# Designing a minibinder for an NAD(+) diphosphatase

A tryptophan, flanked by phenylalanine and proline side chains, marks the site considered here on an alphaproteobacterial NAD(+) diphosphatase. The binder has 65 residues and three helices. Every structure and binding effect described here is predicted by computation, not measured.

Target sequence: MKDAAIMGQAKAMIDWHNRHGFCANCGARSALMDGGWRRVCPECKTEHFPRTDPVVIMLAVNGDACLVGRNARFPGNFYSALAGFMEPGESIEEAVQRELMEEVACKVGKVHYHSTQPWPFPSSLMIGCIAEAESRDFKPDGTEIADAMWLPREKAKRLIEGERMPDISVPPAVAIAHHLIKAFANGEY

Starting binder: QHLSPAERRLRRALRDVRGALQYLKPHGVTDAEDIYQVIATNMPVHEWDDETIRSVIRLVEDFVQ

Here is the predicted structure of the unmutated complex.
Amino acid sequence: MKDAAIMGQAKAMIDWHNRHGFCANCGARSALMDGGWRRVCPECKTEHFPRTDPVVIMLAVNGDACLVGRNARFPGNFYSALAGFMEPGESIEEAVQRELMEEVACKVGKVHYHSTQPWPFPSSLMIGCIAEAESRDFKPDGTEIADAMWLPREKAKRLIEGERMPDISVPPAVAIAHHLIKAFANGEY
Amino acid sequence: QHLSPAERRLRRALRDVRGALQYLKPHGVTDAEDIYQVIATNMPVHEWDDETIRSVIRLVEDFVQ
């Protein structure tokens, strides 16, 4: 596991250099500095640093059900928590509320921070949250989320415990979405 | 080399996915459906055109063999 994390960091750093070889301020080719942890523009002296981009990933809950969504562009019947990049100026809570409204028209109030997962492919930090839905109304946006459902707590528990079902699967334990669903299934939310 | 913007985006997406696969393998994630699950939730797949999606599927299928 340590070797996989080191390789992920190395890949993220190599990708950053490949994507950011020119100064965003003036357009000149930047120079690699500090063993690759910084690039500096020789013309305007602007410094550039590797990115870590925040992404909220959230599970809306209402009573004994949680809201899961499916991306239809890949094979399989898998459902997961919904996710989206934070926008400039947003708090975590605001990003969660906005993404749930945009993707599935689900209005949520209180947002609980749960955990984080680094995802340096290329540069994300996944910020896992549970959001209290004000109702079970929802409507997938048709562009990012093709299908969504309220997953009952009992069914979520069976899935997290490894039961295979023909109509739905949930993320593997390495994924933060698994742990959000597991927390809900176990009654923590 | 003079790659189109679409070709550059495709190459970047595949590079990102290869990195993710190298991360997932030692964590025991070797089933294509589990891999698709993680890609779909953790990566910006909404920005990928259909050719990119198809290429990612091929990459994952080759990886899980």

Each mutant is made from, and compared with, the current lead, meaning the best design so far. Mutations are always in the binder.

## 1. Asn42Gln

Asn42, in helix 2, hydrogen-bonds to target Gln117 and rests against target Trp119 and Met126. How does Asn42Gln affect binding?

Prediction: Positively, most likely. This mutant becomes the current lead.

Gln42 keeps those contacts and hydrogen-bonds to the backbone of target Ile176, while its own backbone bonds to target Trp119. The extra methylene probably helps the amide reach further, although Thr41 loses contact with target Ser80.

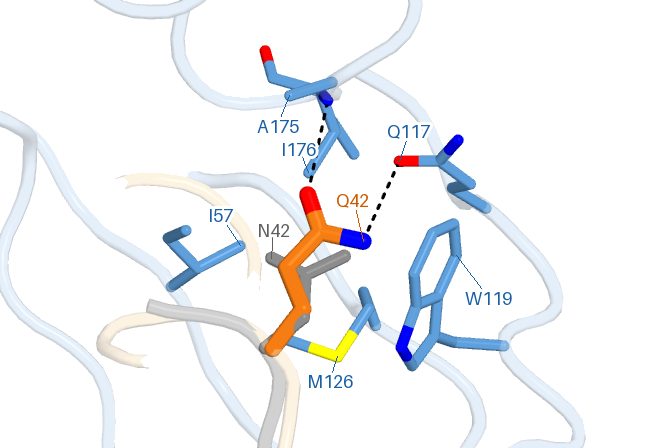
Asn42Gln with target Gln117, Trp119, Met126 and Ile176, showing the old side chain in gray, the new one in orange and target residues in blue. Only one of the repeated predictions is pictured each time, with dashes for its possible hydrogen bonds; some don't hold up in repeat predictions, and the text doesn't count them.

## 2. Glu33Arg

Glu33, in helix 2, lies against target Gly76. What is the binding outcome of Glu33Arg?

Prediction: Essentially unchanged binding.

Arg33 hydrogen-bonds to target Ser169 but also brings its positive charge near target Arg164. The bond and the repulsion may offset each other.

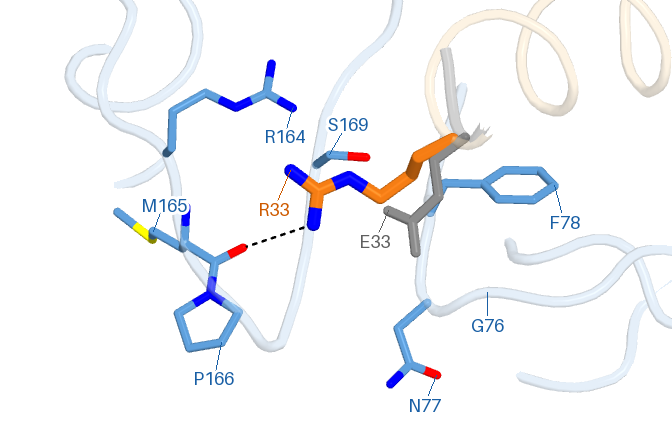
Glu33Arg with target Gly76, Arg164 and Ser169.

## 3. Val56Trp

Val56, in helix 3, only grazes target Phe74. How does Val56Trp compare with the current lead?

Prediction: It probably underperforms by a wide margin.

Trp56 does pack against target Phe74, but helix 2 loses contacts: Ile39 with that same ring, Ala40 with target Phe78 and Glu33 with target Gly76. The bulky indole seems to disturb the fit, outweighing new contacts of Leu24 and Val29 with target Val174.

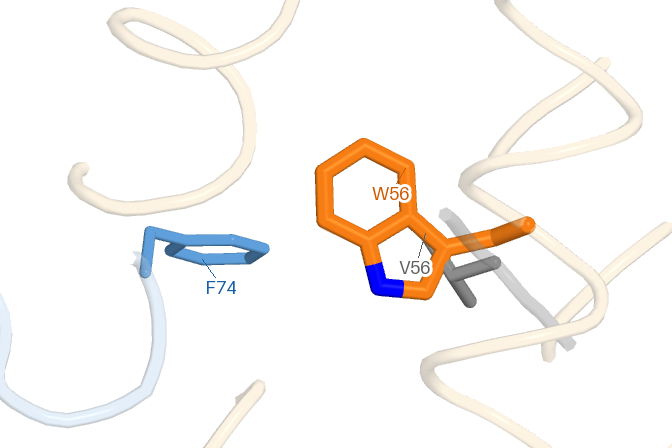
Val56Trp with target Phe74.

## 4. Asp50Ser

Asp50, in helix 3, forms a salt bridge with target Arg73. Would Asp50Ser bind less well than the current lead?

Prediction: No, about as well.

Ser50 hardly reaches the arginine, and Gln42 loses its bond to target Ile176. The salt bridge appears dispensable, perhaps because water competes well for both charges.

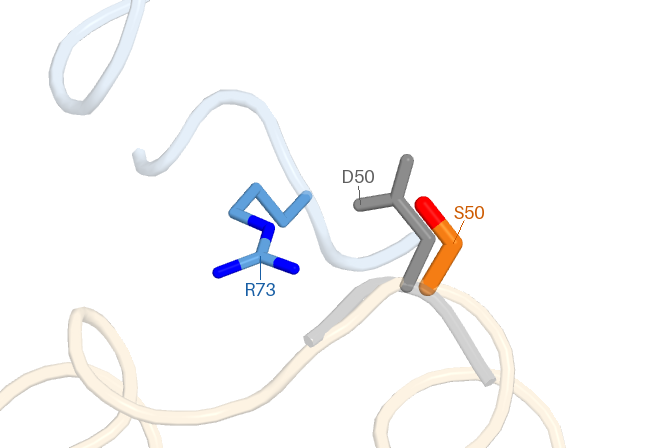
Asp50Ser with target Arg73.

## 5. Arg12Met

Arg12, in helix 1, lies against target Arg19, putting like charges close together. What impact does Arg12Met have on binding?

Prediction: A negligible one, most likely.

Met12 keeps the contact without the repulsion. Elsewhere, Asp16 loses its salt bridge to target Lys11, and the Gln42 backbone loses its bond to target Trp119. Any relief may be small or cancelled out.

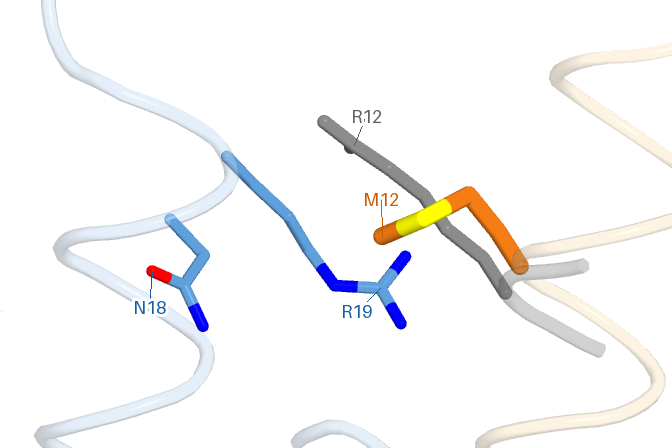
Arg12Met with target Asn18 and Arg19.

## 6. Gln37Arg

Gln37, in helix 2, touches target Phe78, Val170 and Pro171 and hydrogen-bonds to the backbone of target Ser169. How would you characterise the outcome of Gln37Arg?

Prediction: Binding stays about the same.

Arg37 extends the packing to target Tyr79 and Ser80 and adds hydrogen bonds to target Tyr79 and Ser169. However, Glu33, Ala40 and Gln42 each give up an interaction, so accommodating the long side chain may cost what it gains.

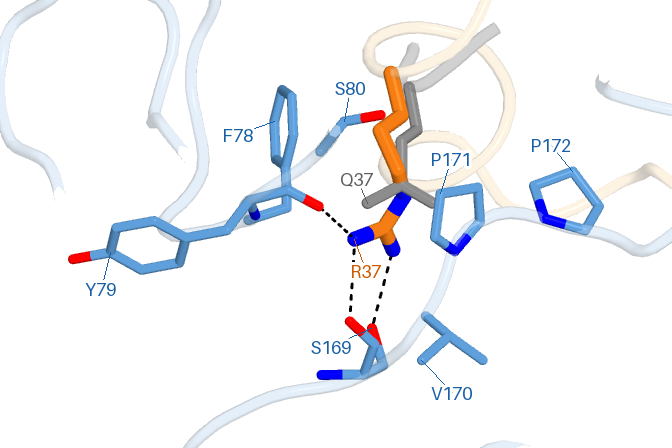
Gln37Arg with target Phe78, Tyr79, Ser80, Ser169, Val170 and Pro171.

## 7. Ala40Ser

Ala40, in helix 2, nestles against target Asn71, Phe74 and Phe78. How does Ala40Ser measure up to the current lead?

Prediction: It probably matches it.

Ser40 keeps target Asn71 and Phe74 but loses Phe78, and the Gln42 backbone bond to target Trp119 disappears. Serine is presumably small enough to fit much as alanine does.

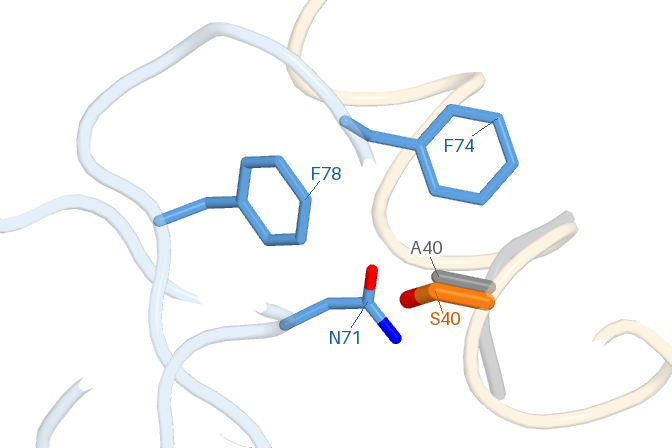
Ala40Ser with target Asn71, Phe74 and Phe78.

## 8. Arg12Asn

The current lead still has Arg12 beside target Arg19. Would Arg12Asn weaken binding?

Prediction: No, it would bind about as well.

Asn12 still touches the arginine, while Gln42 loses its bonds to target Trp119 and Ile176. Charged, hydrophobic and neutral polar residues all perform alike here, suggesting that position 12 contributes little.

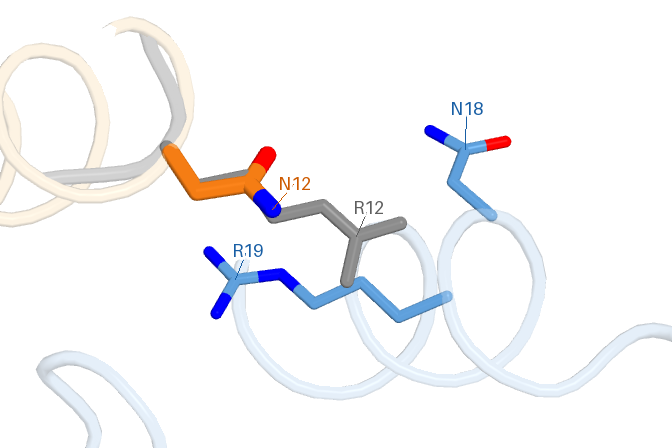
Arg12Asn with target Asn18 and Arg19.

## 9. Gln37Ser

Gln37 sits among target Phe78, Val170 and Pro171, bonded to the backbone of target Ser169. How would you describe the impact of Gln37Ser on binding?

Prediction: Positive, most likely. This mutant becomes the current lead, with Gln42 carried forward.

Ser37 keeps only the contact with target Phe78, so the contacts alone do not explain the gain. Perhaps a short side chain lets helix 2 settle with less strain, whereas glutamine and arginine pay for their contacts through crowding or lost flexibility.

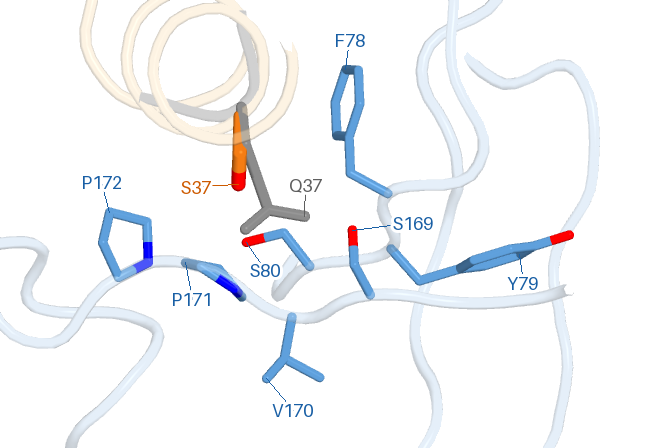
Gln37Ser with target Phe78, Ser169, Val170 and Pro171.

## 10. Ala40Ser

With Ser37 now a helical turn away, Ala40 still contacts target Asn71, Phe74 and Phe78. What does Ala40Ser do to binding in this setting?

Prediction: It leaves binding essentially unchanged.

Both Ser40 and Glu33 lose contact with target Phe78, and the Gln42 backbone again releases target Trp119. The hydroxyl appears tolerated with either neighbour at position 37.

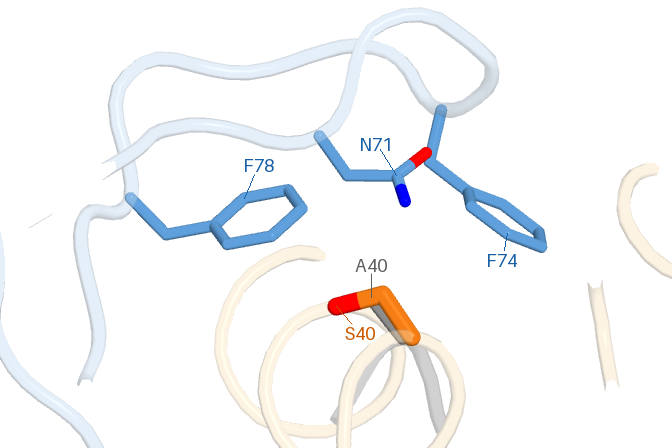
Ala40Ser with target Asn71, Phe74 and Phe78.

## 11. Pro44Val

Pro44, in the loop after helix 2, packs against target Phe85. How does Pro44Val fare against the current lead?

Prediction: It probably underperforms.

Val44 leaves the aromatic ring and only brushes target Asn71, Ala83 and Glu144. Other contacts reshuffle: Ala20 gains target Trp119 while Leu24 loses it, and Met43 gains target Asn71 while Ala40 loses it. Proline restricts the backbone, so it may hold this loop in a shape that suits the site.

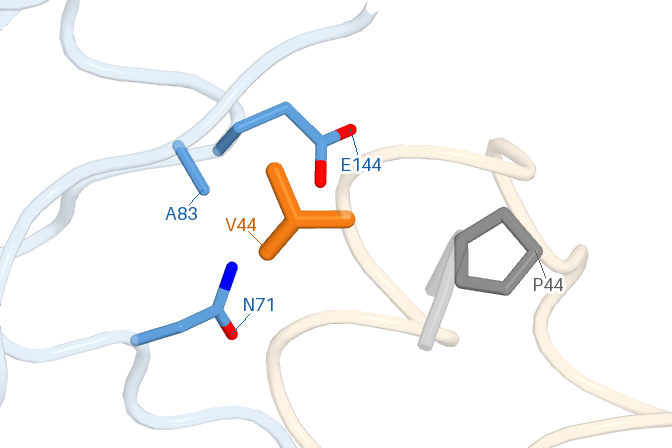
Pro44Val with target Asn71, Ala83 and Glu144, the old binder laid onto the new pose.

## 12. His46Tyr

His46, in the same loop, makes only glancing contact with target Arg73 and Glu144. Would His46Tyr bind less well than the current lead?

Prediction: No, about equally well.

Tyr46 reaches target Phe85 and Trp48 gains contact with target Phe74, while the Gln42 backbone bond to target Trp119 is lost. The added aromatic packing may be too peripheral to matter.

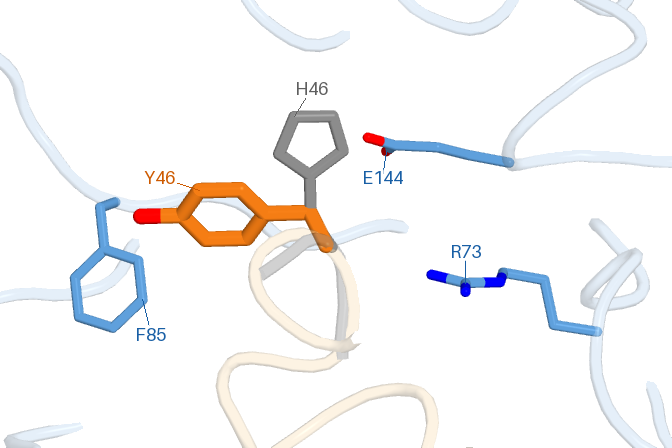
His46Tyr with target Arg73, Phe85 and Glu144.

## 13. Trp48Ile

Trp48, also in this loop, hydrogen-bonds through its backbone to target Arg73. What is the effect of Trp48Ile on binding?

Prediction: Negative, most likely.

Ile48 keeps that bond, and the contacts offer no explanation. One possibility is that tryptophan supports the binder's own loop and helices in a way that the smaller, branched isoleucine cannot.

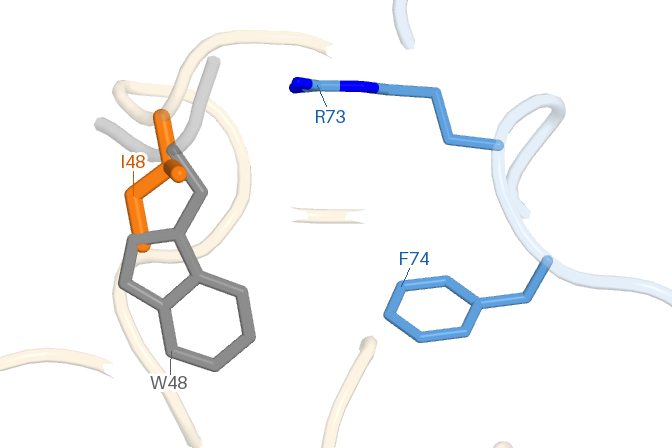
Trp48Ile with target Arg73 and Phe74.

## 14. Arg15Lys

Binder Arg15, in helix 1, forms a salt bridge with target Asp15. What binding outcome follows from Arg15Lys?

Prediction: Binding is about the same.

Lys15 loses the bridge and just skims target Asn18, and the Gln42 backbone bond to target Trp119 lapses. As at position 50, the charge pair seems to add little.

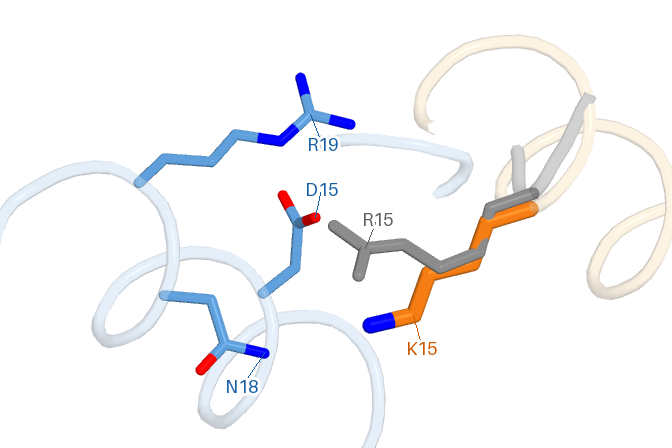
Arg15Lys with target Asp15, Asn18 and Arg19.

## 15. Ala20Tyr

Ala20, in helix 1, sits against target Phe121. How does Ala20Tyr compare with the current lead?

Prediction: It probably falls short.

Tyr20 contacts both target Trp119 and Phe121, but Leu24 loses target Trp119, Val29 loses target Pro172 and Glu33 loses target Phe78. The large ring probably acts as a wedge where a methyl group allows close approach.

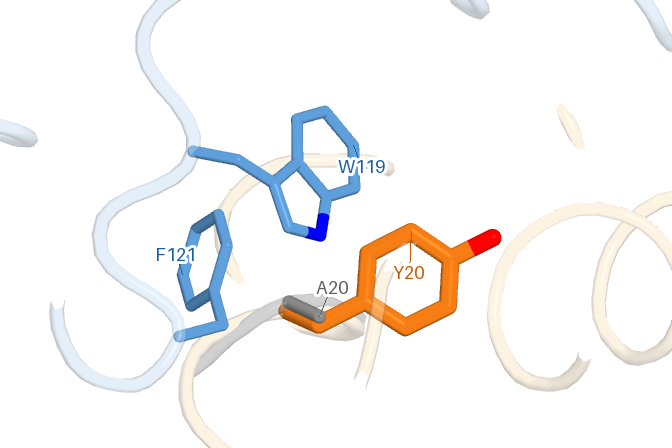
Ala20Tyr with target Trp119 and Phe121.

## 16. Ala20Lys

The current lead retains Ala20 and its contact with target Phe121. Would Ala20Lys bind less well?

Prediction: Yes, far less well.

Lys20 also reaches target Trp119 and Phe121. Ser37 gains target Pro171, but Asp16 and Met43 lose target Phe121, and Leu24 again loses target Trp119. Lysine likely crowds the spot as tyrosine does, with the further cost of partly burying a charge.

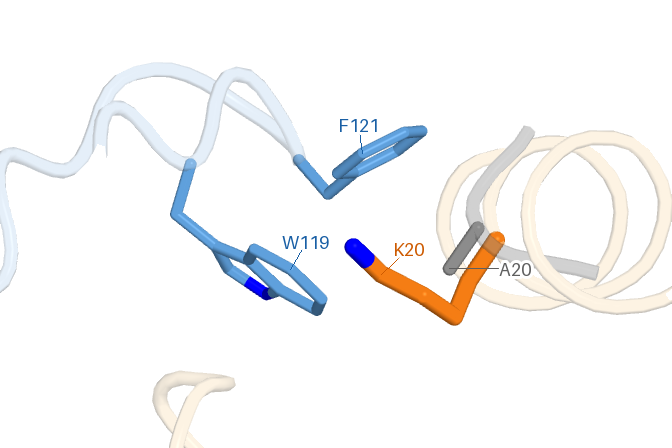
Ala20Lys with target Trp119 and Phe121.

## 17. Asp49Glu

Asp49, in the loop just before helix 3, scarcely touches target Arg73. How does Asp49Glu affect binding?

Prediction: Negligibly, most likely.

Glu49 remains at the fringe of the arginine. Keeping the charge and adding a methylene apparently changes little.

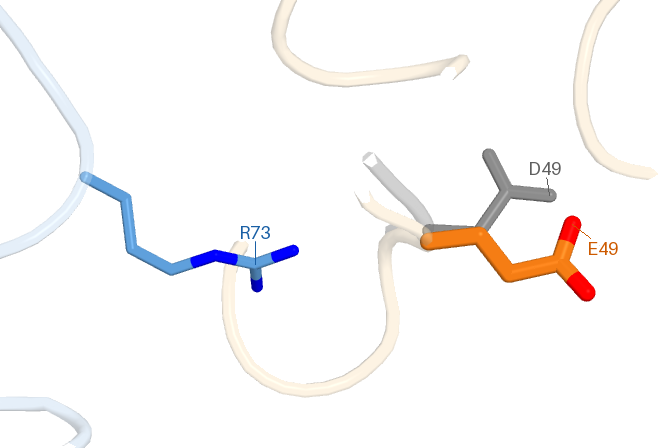
Asp49Glu with target Arg73.

## What this target wants from a binder

The best design overall is mutant 9, carrying Asn42Gln and Gln37Ser. It is predicted to bind far better than the starting design, with a confidently modelled interface.

Final binder: QHLSPAERRLRRALRDVRGALQYLKPHGVTDAEDIYSVIATQMPVHEWDDETIRSVIRLVEDFVQ

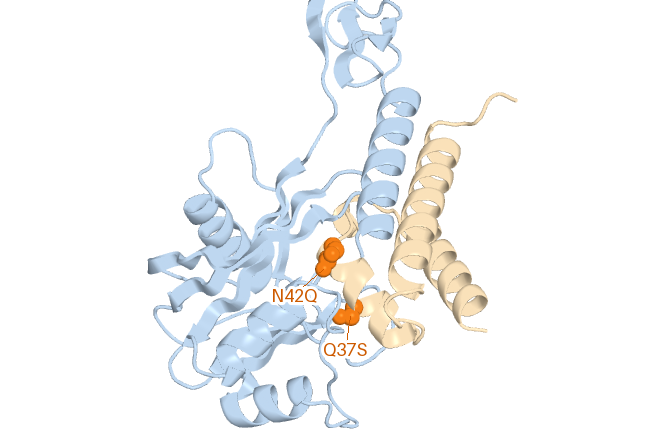
The final complex, with the target in pale blue, the binder in pale orange and the side chains that differ from the start as orange spheres.

The modelled interface rests on two largely hydrophobic patches. Binder Ala20, Tyr23, Leu24, Val29, Val38, Gln42 and Met43 cover the patch formed by target Trp119, Phe121, Pro172 and Val174. Binder Tyr36, Ile39, Ala40, Val45, Ile53 and Ile57 surround target Phe74, with neighbouring Pro75 and Phe78 extending that surface. Most of these binder positions are untested, so their importance is inferred from contacts.

The predictions favor glutamine at position 42, whose amide reaches the target backbone, and a short serine at 37. They favor keeping alanine at 20, valine at 56, proline at 44 and tryptophan at 48, with either alanine or serine at 40. Positions 12, 15, 33, 46, 49 and 50 tolerate the replacements tried, and neither removing a like-charge pair nor breaking a salt bridge there makes a clear predicted difference.

Above all, the predictions favor avoiding bulk at positions 20 and 56, and especially a long, charged side chain at 20. A larger residue can touch more of the target while costing its neighbours their fit.